The target was the flagellar protein FlgN: MLIEILKEMQNKYQCIVEIERMTQEIGESLSRNDRTSVQLLLGMRQEVMDKADIHERNMNCLISALPPVEAAQVRDWSKGNDDYKPASPVAERLVERGRNFQFVRKRVIEMDRHISTRLAGKDSYYNR

The starting antibody Fv, numbered sequentially along its heavy (HC) and light (LC) chains, was: VH: EVQLVQSGAEVKKPGESLKISCKGSGYDFTLSRIGWVRQMPGKGLEWMGYINLLLSKTRYSEKFKVQVTISADKSISTAYLQWSSLKASDTAMYYCARSPLITFGIGPYDVWGQGTLVTVSS VL: DIVMTQTPLSLSVTPGQPASISCRSSQSLQTALGYNLLHWYLQKPGQSPQLLIYEASNRASGVPDRFSGSGSGTDFTLKISRVEAEDVGVYYCMQTNALPLTFGQGTKVEIK

Predicted complex (target, then binder):
């Protein structure tokens, strides 16, 4: 059960790394006014985001099959929270991957926000 | 300044055709979705559909899929909502709204047109 | 379709008092990236809707800080810390997590 949860988390992590790469390429392509590449990259990025959502859903289903106390611990670990000490090497890897995911997620969101603000005009909904 | 300006109010009879417009300015029109939202008199907001202007791809609410056509002319930064045969039940306010494309998932409608009142009566 | 349910549908508030509006979705609106595709709009009398809060908790540009959004997954709340006369209108939540995009029924806020 925990090994299957870790597998889903690892797949989700690979997705966000790919999303980061594509987001950077979108920004570079926009800077060159390369609309063909932007069009392709947005489509490809959406496909990877859909895959990440599948892995998130699968992981949540697996966690929900656990007893409530254990499920709460595993949810915390998957987010990189180790207030409850992981009891196994698999749980330790889950915490590590959860932290790595959050780190990349933060960078990707900041990058996407920067790109969107530059292109949305003065009345962008993002706070600057 | 980012703006969406819609065509003026329409008074029509049942069975007539109609095409209303939504012109965007102050941003790259092709890096957005333009959605259409209906508000019947005294009622809430209903999503009708959108056009993704980068991909030229439309999506519709099932309720409206056979009733209206959403289209655009990118060369003049204009999206359209169109009926081939109006019904009295089409009497409503119609809004267009922009959702930026360079976001994760579908972004909020952050800029709205002023609305086009369509009145269909015998 | 994701059903969006607002409560209350109508709210009468004394000026300067707080207001709170609940929005519940029939499915989770949280993405794998951890943010929620739930947005709040205000439609003032005779006007187009305007964006107040995006992604559950972020104020749109130019929106006063008396407006705040919170919640995740299926349960979301919009709060106005002190209602002013200019805040009257109908408040809508909207989800963009799945097609078709759907709005709540609206909450009409009036001054007592």
């Amino acid at each position: 059960m925990l090994i299957e949860i870790l597998k889903e988390m690892q797949n989700k992590y690979q997705c966000i790394v790919e999303i980061e790469r594509m987001t950077q390429e979108i920004g570079e392509s926009l800077s060159r006014n390369d609309r063909t590449s932007v069009q392709l990259l947005l489509g490809m990025r959406q496909e990877v985001m859909d895959k990440a959502d599948i892995h998130e859903r699968n992981m949540n289903c697996l966690i929900s099959a656990l007893p409530p106390v254990e499920a709460a611990q595993v949810r915390d670990w998957s987010k990189g929270n180790d207030d409850y000490k992981p009891a196994s090497p698999v749980a330790e890897r889950l915490v590590e991957r959860g932290r790595n995911f959050q780190f990349v997620r933060k960078r990707v969101i900041e990058m996407d926000r920067h790109i969107s603000t530059r292109l949305a005009g003065k009345d962008s909904y993002y706070n600057r | 300044e980012v703006q969406l300006v819609q065509s003026g109010a329409e008074v029509k009879k049942p069975g007539e055709s109609l095409k209303i417009s939504c012109k965007g300015s102050g941003y790259d029109f092709t890096l957005s979705r333009i959605g259409w939202v209906r508000q019947m008199p005294g009622k809430g907001l209903e999503w009708m559909g959108y056009i993704n202007l980068l991909l030229s791809k439309t999506r519709y609410s099932e309720k409206f899929k056979v009733q209206v056509t959403i289209s655009a002319d990118k060369s003049i930064s204009t999206a359209y909502l169109q009926w081939s045969s109006l019904k009295a039940s089409d009497t409503a306010m119609y809004y267009c709204a922009r959702s930026p494309l360079i976001t994760f998932g579908i972004g909020p409608y952050d800029v709205w047109g002023q609305g086009t009142l369509v009145t269909v009566s015998s | 379709d994701i059903v969006m349910t607002q409560t209350p549908l109508s709210l009468s508030v004394t000026p300067g008092q707080p207001a709170s509006i609940s929005c519940r979705s029939s499915q989770s609106l949280q993405t794998a990236l951890g943010y929620n595709l739930l947005h709040w709009y205000l439609q003032k009398p005779g006007q187009s809707p305007q964006l107040l809060i995006y992604e559950a908790s972020n104020r749109a540009s130019g929106v006063p800080d008396r407006f705040s959004g919170s919640g995740s997954g299926t349960d979301f709340t919009l709060k106005i810390s002190r209602v002013e006369a200019e805040d009257v209108g109908v408040y809508y939540c909207m989800q963009t997590n799945a097609l078709p995009l759907t709005f709540g029924q609206g909450t009409k806020v009036e001054i007592k």

Every structure and effect described here was predicted by computation, not measured.

The first trial was LC L33Q/Y54F. The CDR-L1 leucine had touched target I16, with a backbone hydrogen bond to R105, and the framework tyrosine had rested against target Y125 and Y126. Predicted binding was far weaker. No reliable pose emerged, so the contacts offered no explanation.

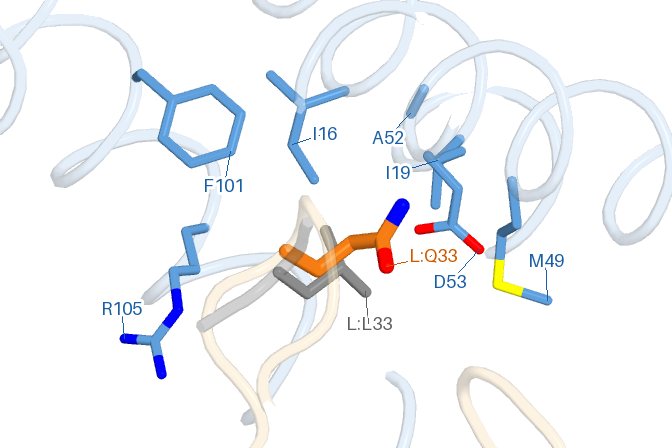
LC L33Q near target I16 and R105, with the old side chain gray, the new one orange and target residues blue. These views use one predicted model apiece and draw its polar contacts as dashes; the text goes by what most predictions agree on, which may be fewer bonds.

LC L33P/Y54R replaced the same residues, beside target I16 and Y125. The predicted effect was strongly negative, and the binder's placement was again uncertain. Proline may have distorted the loop, or arginine may have suited the target's tyrosines poorly.

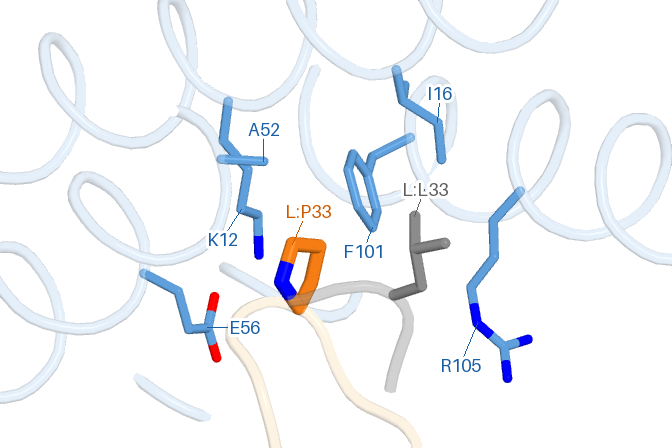
LC L33P laid onto the earlier pose, near target I16, F101 and R105.

Next, HC F104I came with LC L33W. The CDR-H3 phenylalanine had sat among target I19, R45, M49, V108, I109 and D112, and the leucine against I16. Predicted binding was reduced. The tryptophan spread onto target I19, M49, A52 and F101, but the isoleucine kept only M49 and D112, a loss that perhaps outweighed the gain.

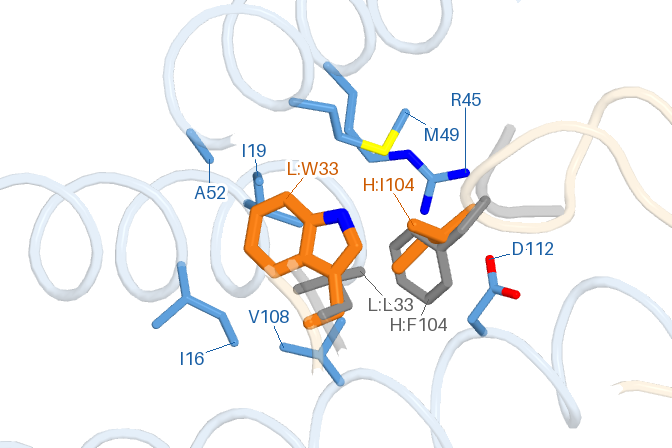
HC F104I and LC L33W among target I16, I19, M49 and D112.

HC F104I was then paired with LC T31H, whose threonine had only grazed target D53. Again predicted binding was weaker. The histidine remained peripheral, while the isoleucine lost target I19 and I109, suggesting that its shorter, beta-branched shape fitted poorly.

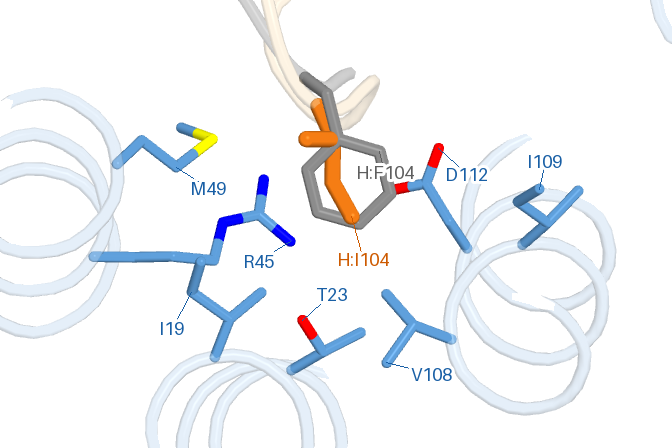
HC F104I with target I19, M49, V108 and I109.

HC F104L put leucine into that same pocket, together with LC G34W at a CDR-L1 glycine that had scarcely reached target R105. Predicted binding was far stronger, making this the best design so far. The leucine retained target R45, M49, V108 and D112, and the tryptophan lay against K79, F101, Q102 and R105. Covering this extra surface may have helped, though neither change was tested alone.

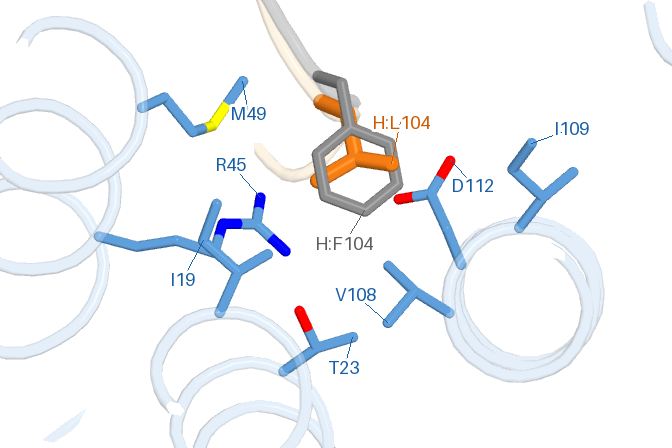
HC F104L with target R45, M49, V108 and D112.

On that background came HC T103S and LC A32V. The threonine's backbone had hydrogen-bonded to target R45, and the alanine had nestled against A52, D53 and E56. The predicted effect was negative. The serine lost the R45 bond, and the valine reached target K12 but gave up a backbone bond to D53. Either loss could have mattered.

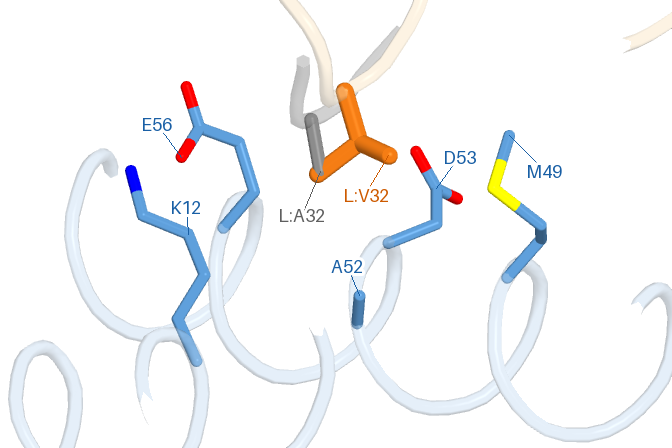
LC A32V beside target K12, A52, D53 and E56.

LC A32V was tried again with HC L101Y, at a CDR-H3 leucine that had brushed target L42. Predicted binding was greatly reduced. The tyrosine met target L119 and the pose shifted, breaking hydrogen bonds from HC V2 to target D123 and from HC T30 to target R35. The added bulk probably displaced the binder.

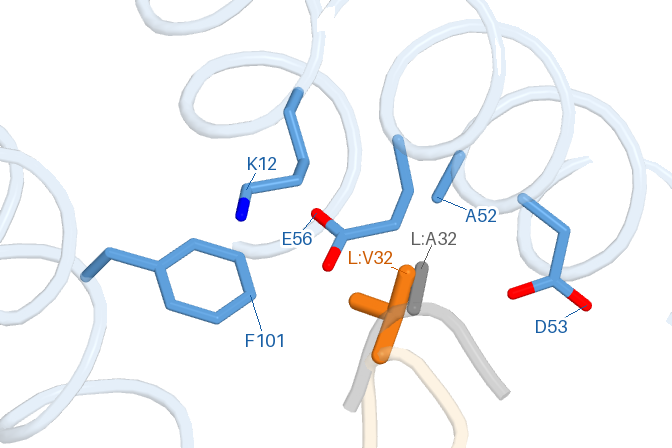
LC A32V with target K12, D53, E56 and F101.

HC L54H/P108M altered a CDR-H2 leucine on target V38 and Q39 and a CDR-H3 proline on Y125. Predicted binding was much weaker. The histidine traded target V38 for L42, the methionine stayed on Y125, and HC L104 lost its backbone bond to target D112. Removing the proline may have loosened CDR-H3, although the histidine could also have been responsible.

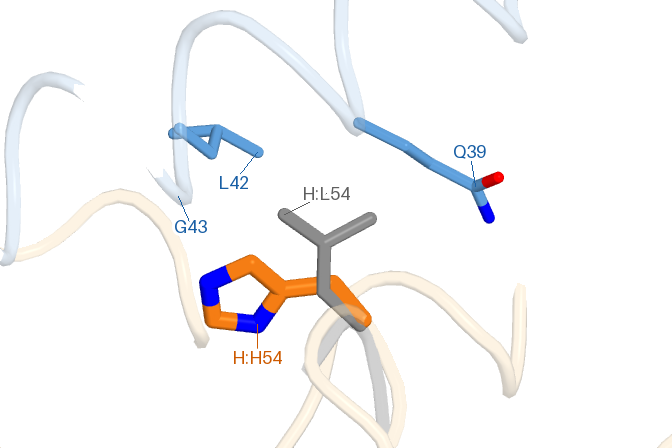
HC L54H near target Q39 and L42, with the old binder laid onto the new pose.

HC L55D, on its own, replaced a CDR-H2 leucine lying against target Q39. Predicted binding improved, and the change was carried forward. The aspartate still touched Q39, while HC L54 gained target R35 and LC W34 hydrogen-bonded to target E56. A polar side chain plausibly suited the neighboring glutamine better.

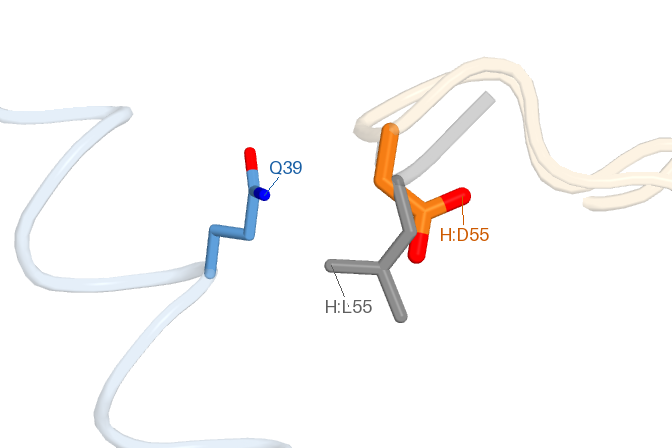
HC L55D beside target Q39.

HC D55Q and LC W34E then replaced that aspartate and the tryptophan covering target K79, F101, Q102 and R105. Predicted binding was essentially unchanged, so neither was kept. The glutamine stayed on target Q39. The glutamate formed a salt bridge with target R105 and a hydrogen bond to Q102, possibly offsetting the lost aromatic packing.

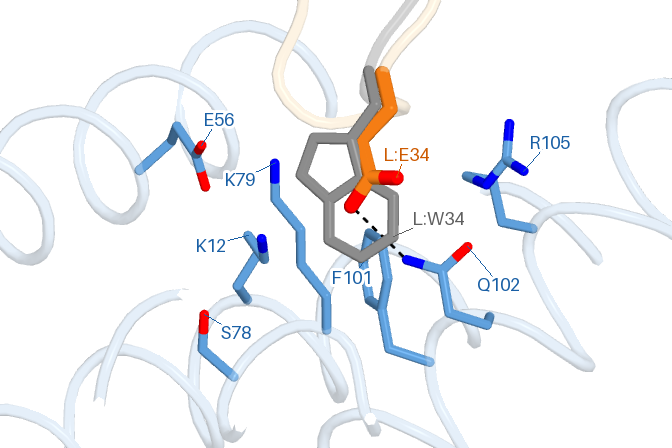
LC W34E among target K79, F101, Q102 and R105.

HC T30D and LC A60M changed a CDR-H1 threonine hydrogen-bonded to target R35 and a CDR-L2 alanine at the edge of Y125. The predicted effect was about neutral. The aspartate hardly engaged R35, and although the methionine met Y125, LC S61 lost its backbone bond to that residue. Gains and losses may have cancelled.

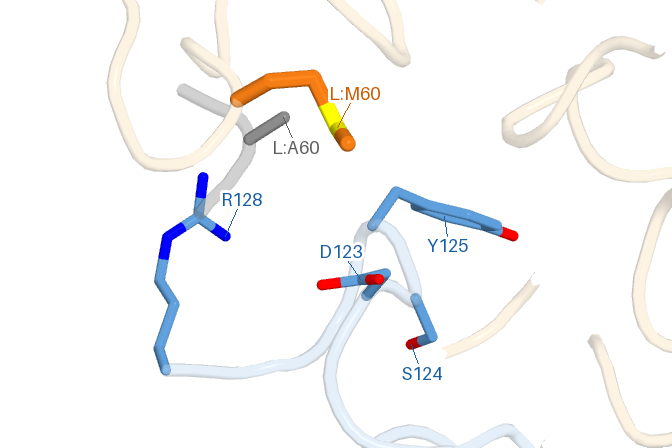
LC A60M near target S124 and Y125.

LC W34E was next made alone, removing the ring that lay on target F101. Predicted binding held about level, and the tryptophan stayed. The glutamate made salt bridges with target K79 and R105 and a hydrogen bond to Q102, so charge pairing apparently could stand in for packing.

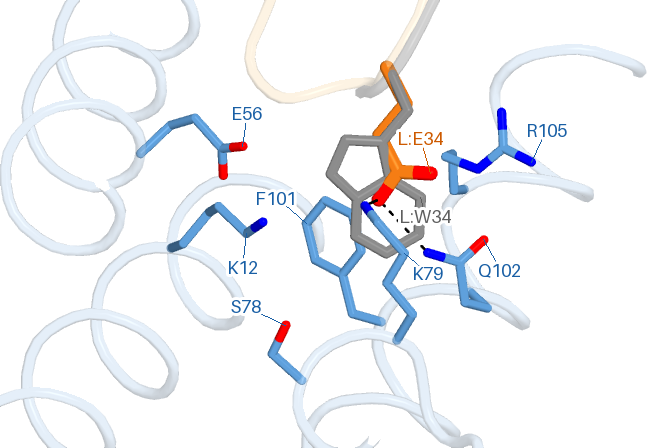
LC W34E with target K79, Q102 and R105.

LC L33I/A60V changed the leucine on target I16 and the alanine near Y125. This weakened predicted binding. The isoleucine added target I19, but the valine found no lasting partner, and LC W34 lost target E56 and Q102. Beta-branching might have disturbed CDR-L1, though the valine's share was unknown.

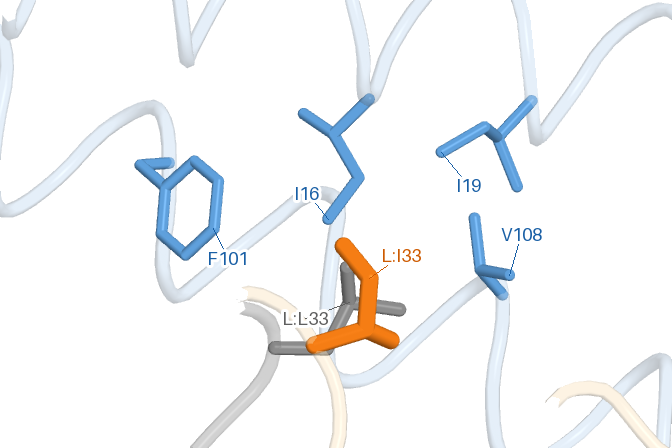
LC L33I beside target I16 and I19.

LC Y35I/N97R replaced a CDR-L1 tyrosine that had skimmed target I109 and a CDR-L3 asparagine with no consistent contact. The predicted effect was positive, and this became the best design so far. The isoleucine settled against target I109, and the arginine formed a salt bridge with D53. Hydrophobic fit, charge pairing or both could explain the gain.

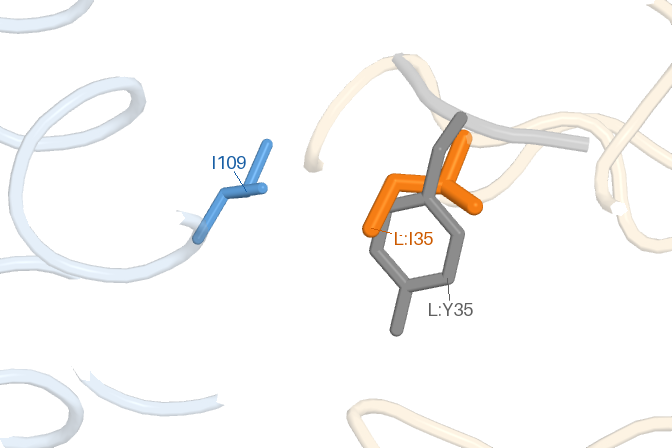
LC Y35I beside target I109.

HC D55S/R98M removed the aspartate on target Q39 and a CDR-H3 arginine hydrogen-bonded to the backbone of target A120. Predicted binding hardly moved, and the pair was dropped. The serine kept Q39 while the methionine lost contact, suggesting that the aspartate's charge and the arginine's bond were dispensable.

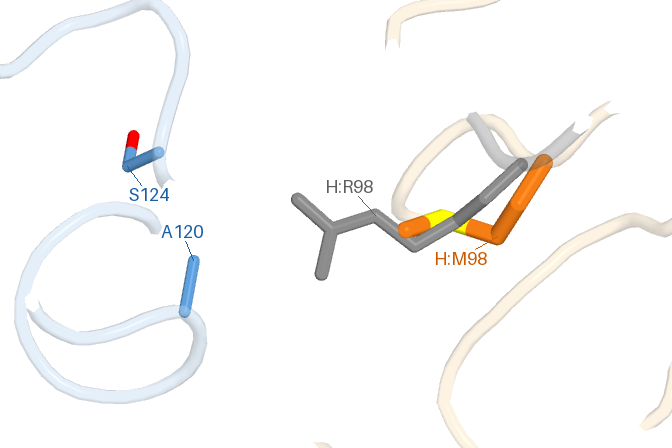
HC R98M near target A120 and S124.

HC T103H and LC W34R changed the threonine bonded to target R45 and the tryptophan over F101. There was little difference in predicted binding, and neither was adopted. The histidine preserved the backbone bond and added a hydrogen bond to target Y125. The arginine lay along target K79, F101 and R105 and bonded to Q102, perhaps compensating for its like charge near K12.

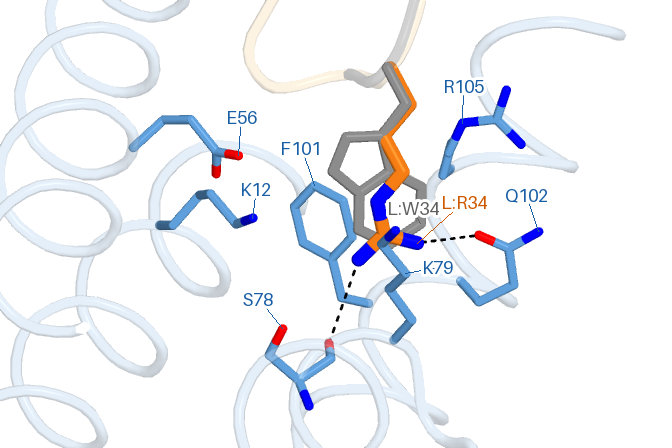
LC W34R among target K12, K79, F101, Q102 and R105.

The best design overall carried HC L55D/F104L and LC G34W/Y35I/N97R, with far stronger predicted binding than the start: VH: EVQLVQSGAEVKKPGESLKISCKGSGYDFTLSRIGWVRQMPGKGLEWMGYINLLDSKTRYSEKFKVQVTISADKSISTAYLQWSSLKASDTAMYYCARSPLITLGIGPYDVWGQGTLVTVSS VL: DIVMTQTPLSLSVTPGQPASISCRSSQSLQTALWINLLHWYLQKPGQSPQLLIYEASNRASGVPDRFSGSGSGTDFTLKISRVEAEDVGVYYCMQTRALPLTFGQGTKVEIK

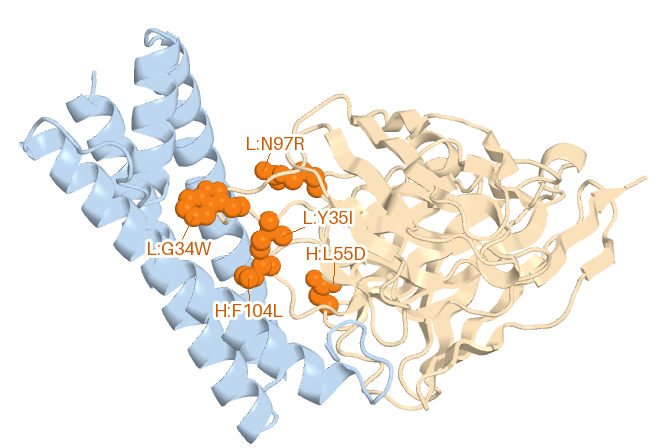
The final complex, with the target pale blue, the binder pale orange and side chains that differ from the start as orange spheres.

Overall, the predictions favored a hydrophobic CDR-H3 against the FlgN helices, with HC I102 on target I26, L30, L42 and I115, and HC L104 on target M49, V108 and I109. HC P100, HC P108, LC L51 and LC Y54 gathered around target Y125, while HC D28 paired with target R35. A polar residue was preferred at HC 55. At LC 34, tryptophan, glutamate and arginine fared similarly, so reaching target Q102 and R105 seemed more important than charge. Isoleucine at LC 35 and arginine at LC 97 were favored as a pair, facing target I109 and D53.

The predictions disfavored designs with beta-branched replacements at HC 104, LC 32 or LC 33, and those that replaced LC L33 and LC Y54, or HC L54 and HC P108, together. Each of these came as a double change, so the cautions apply most firmly to the combinations.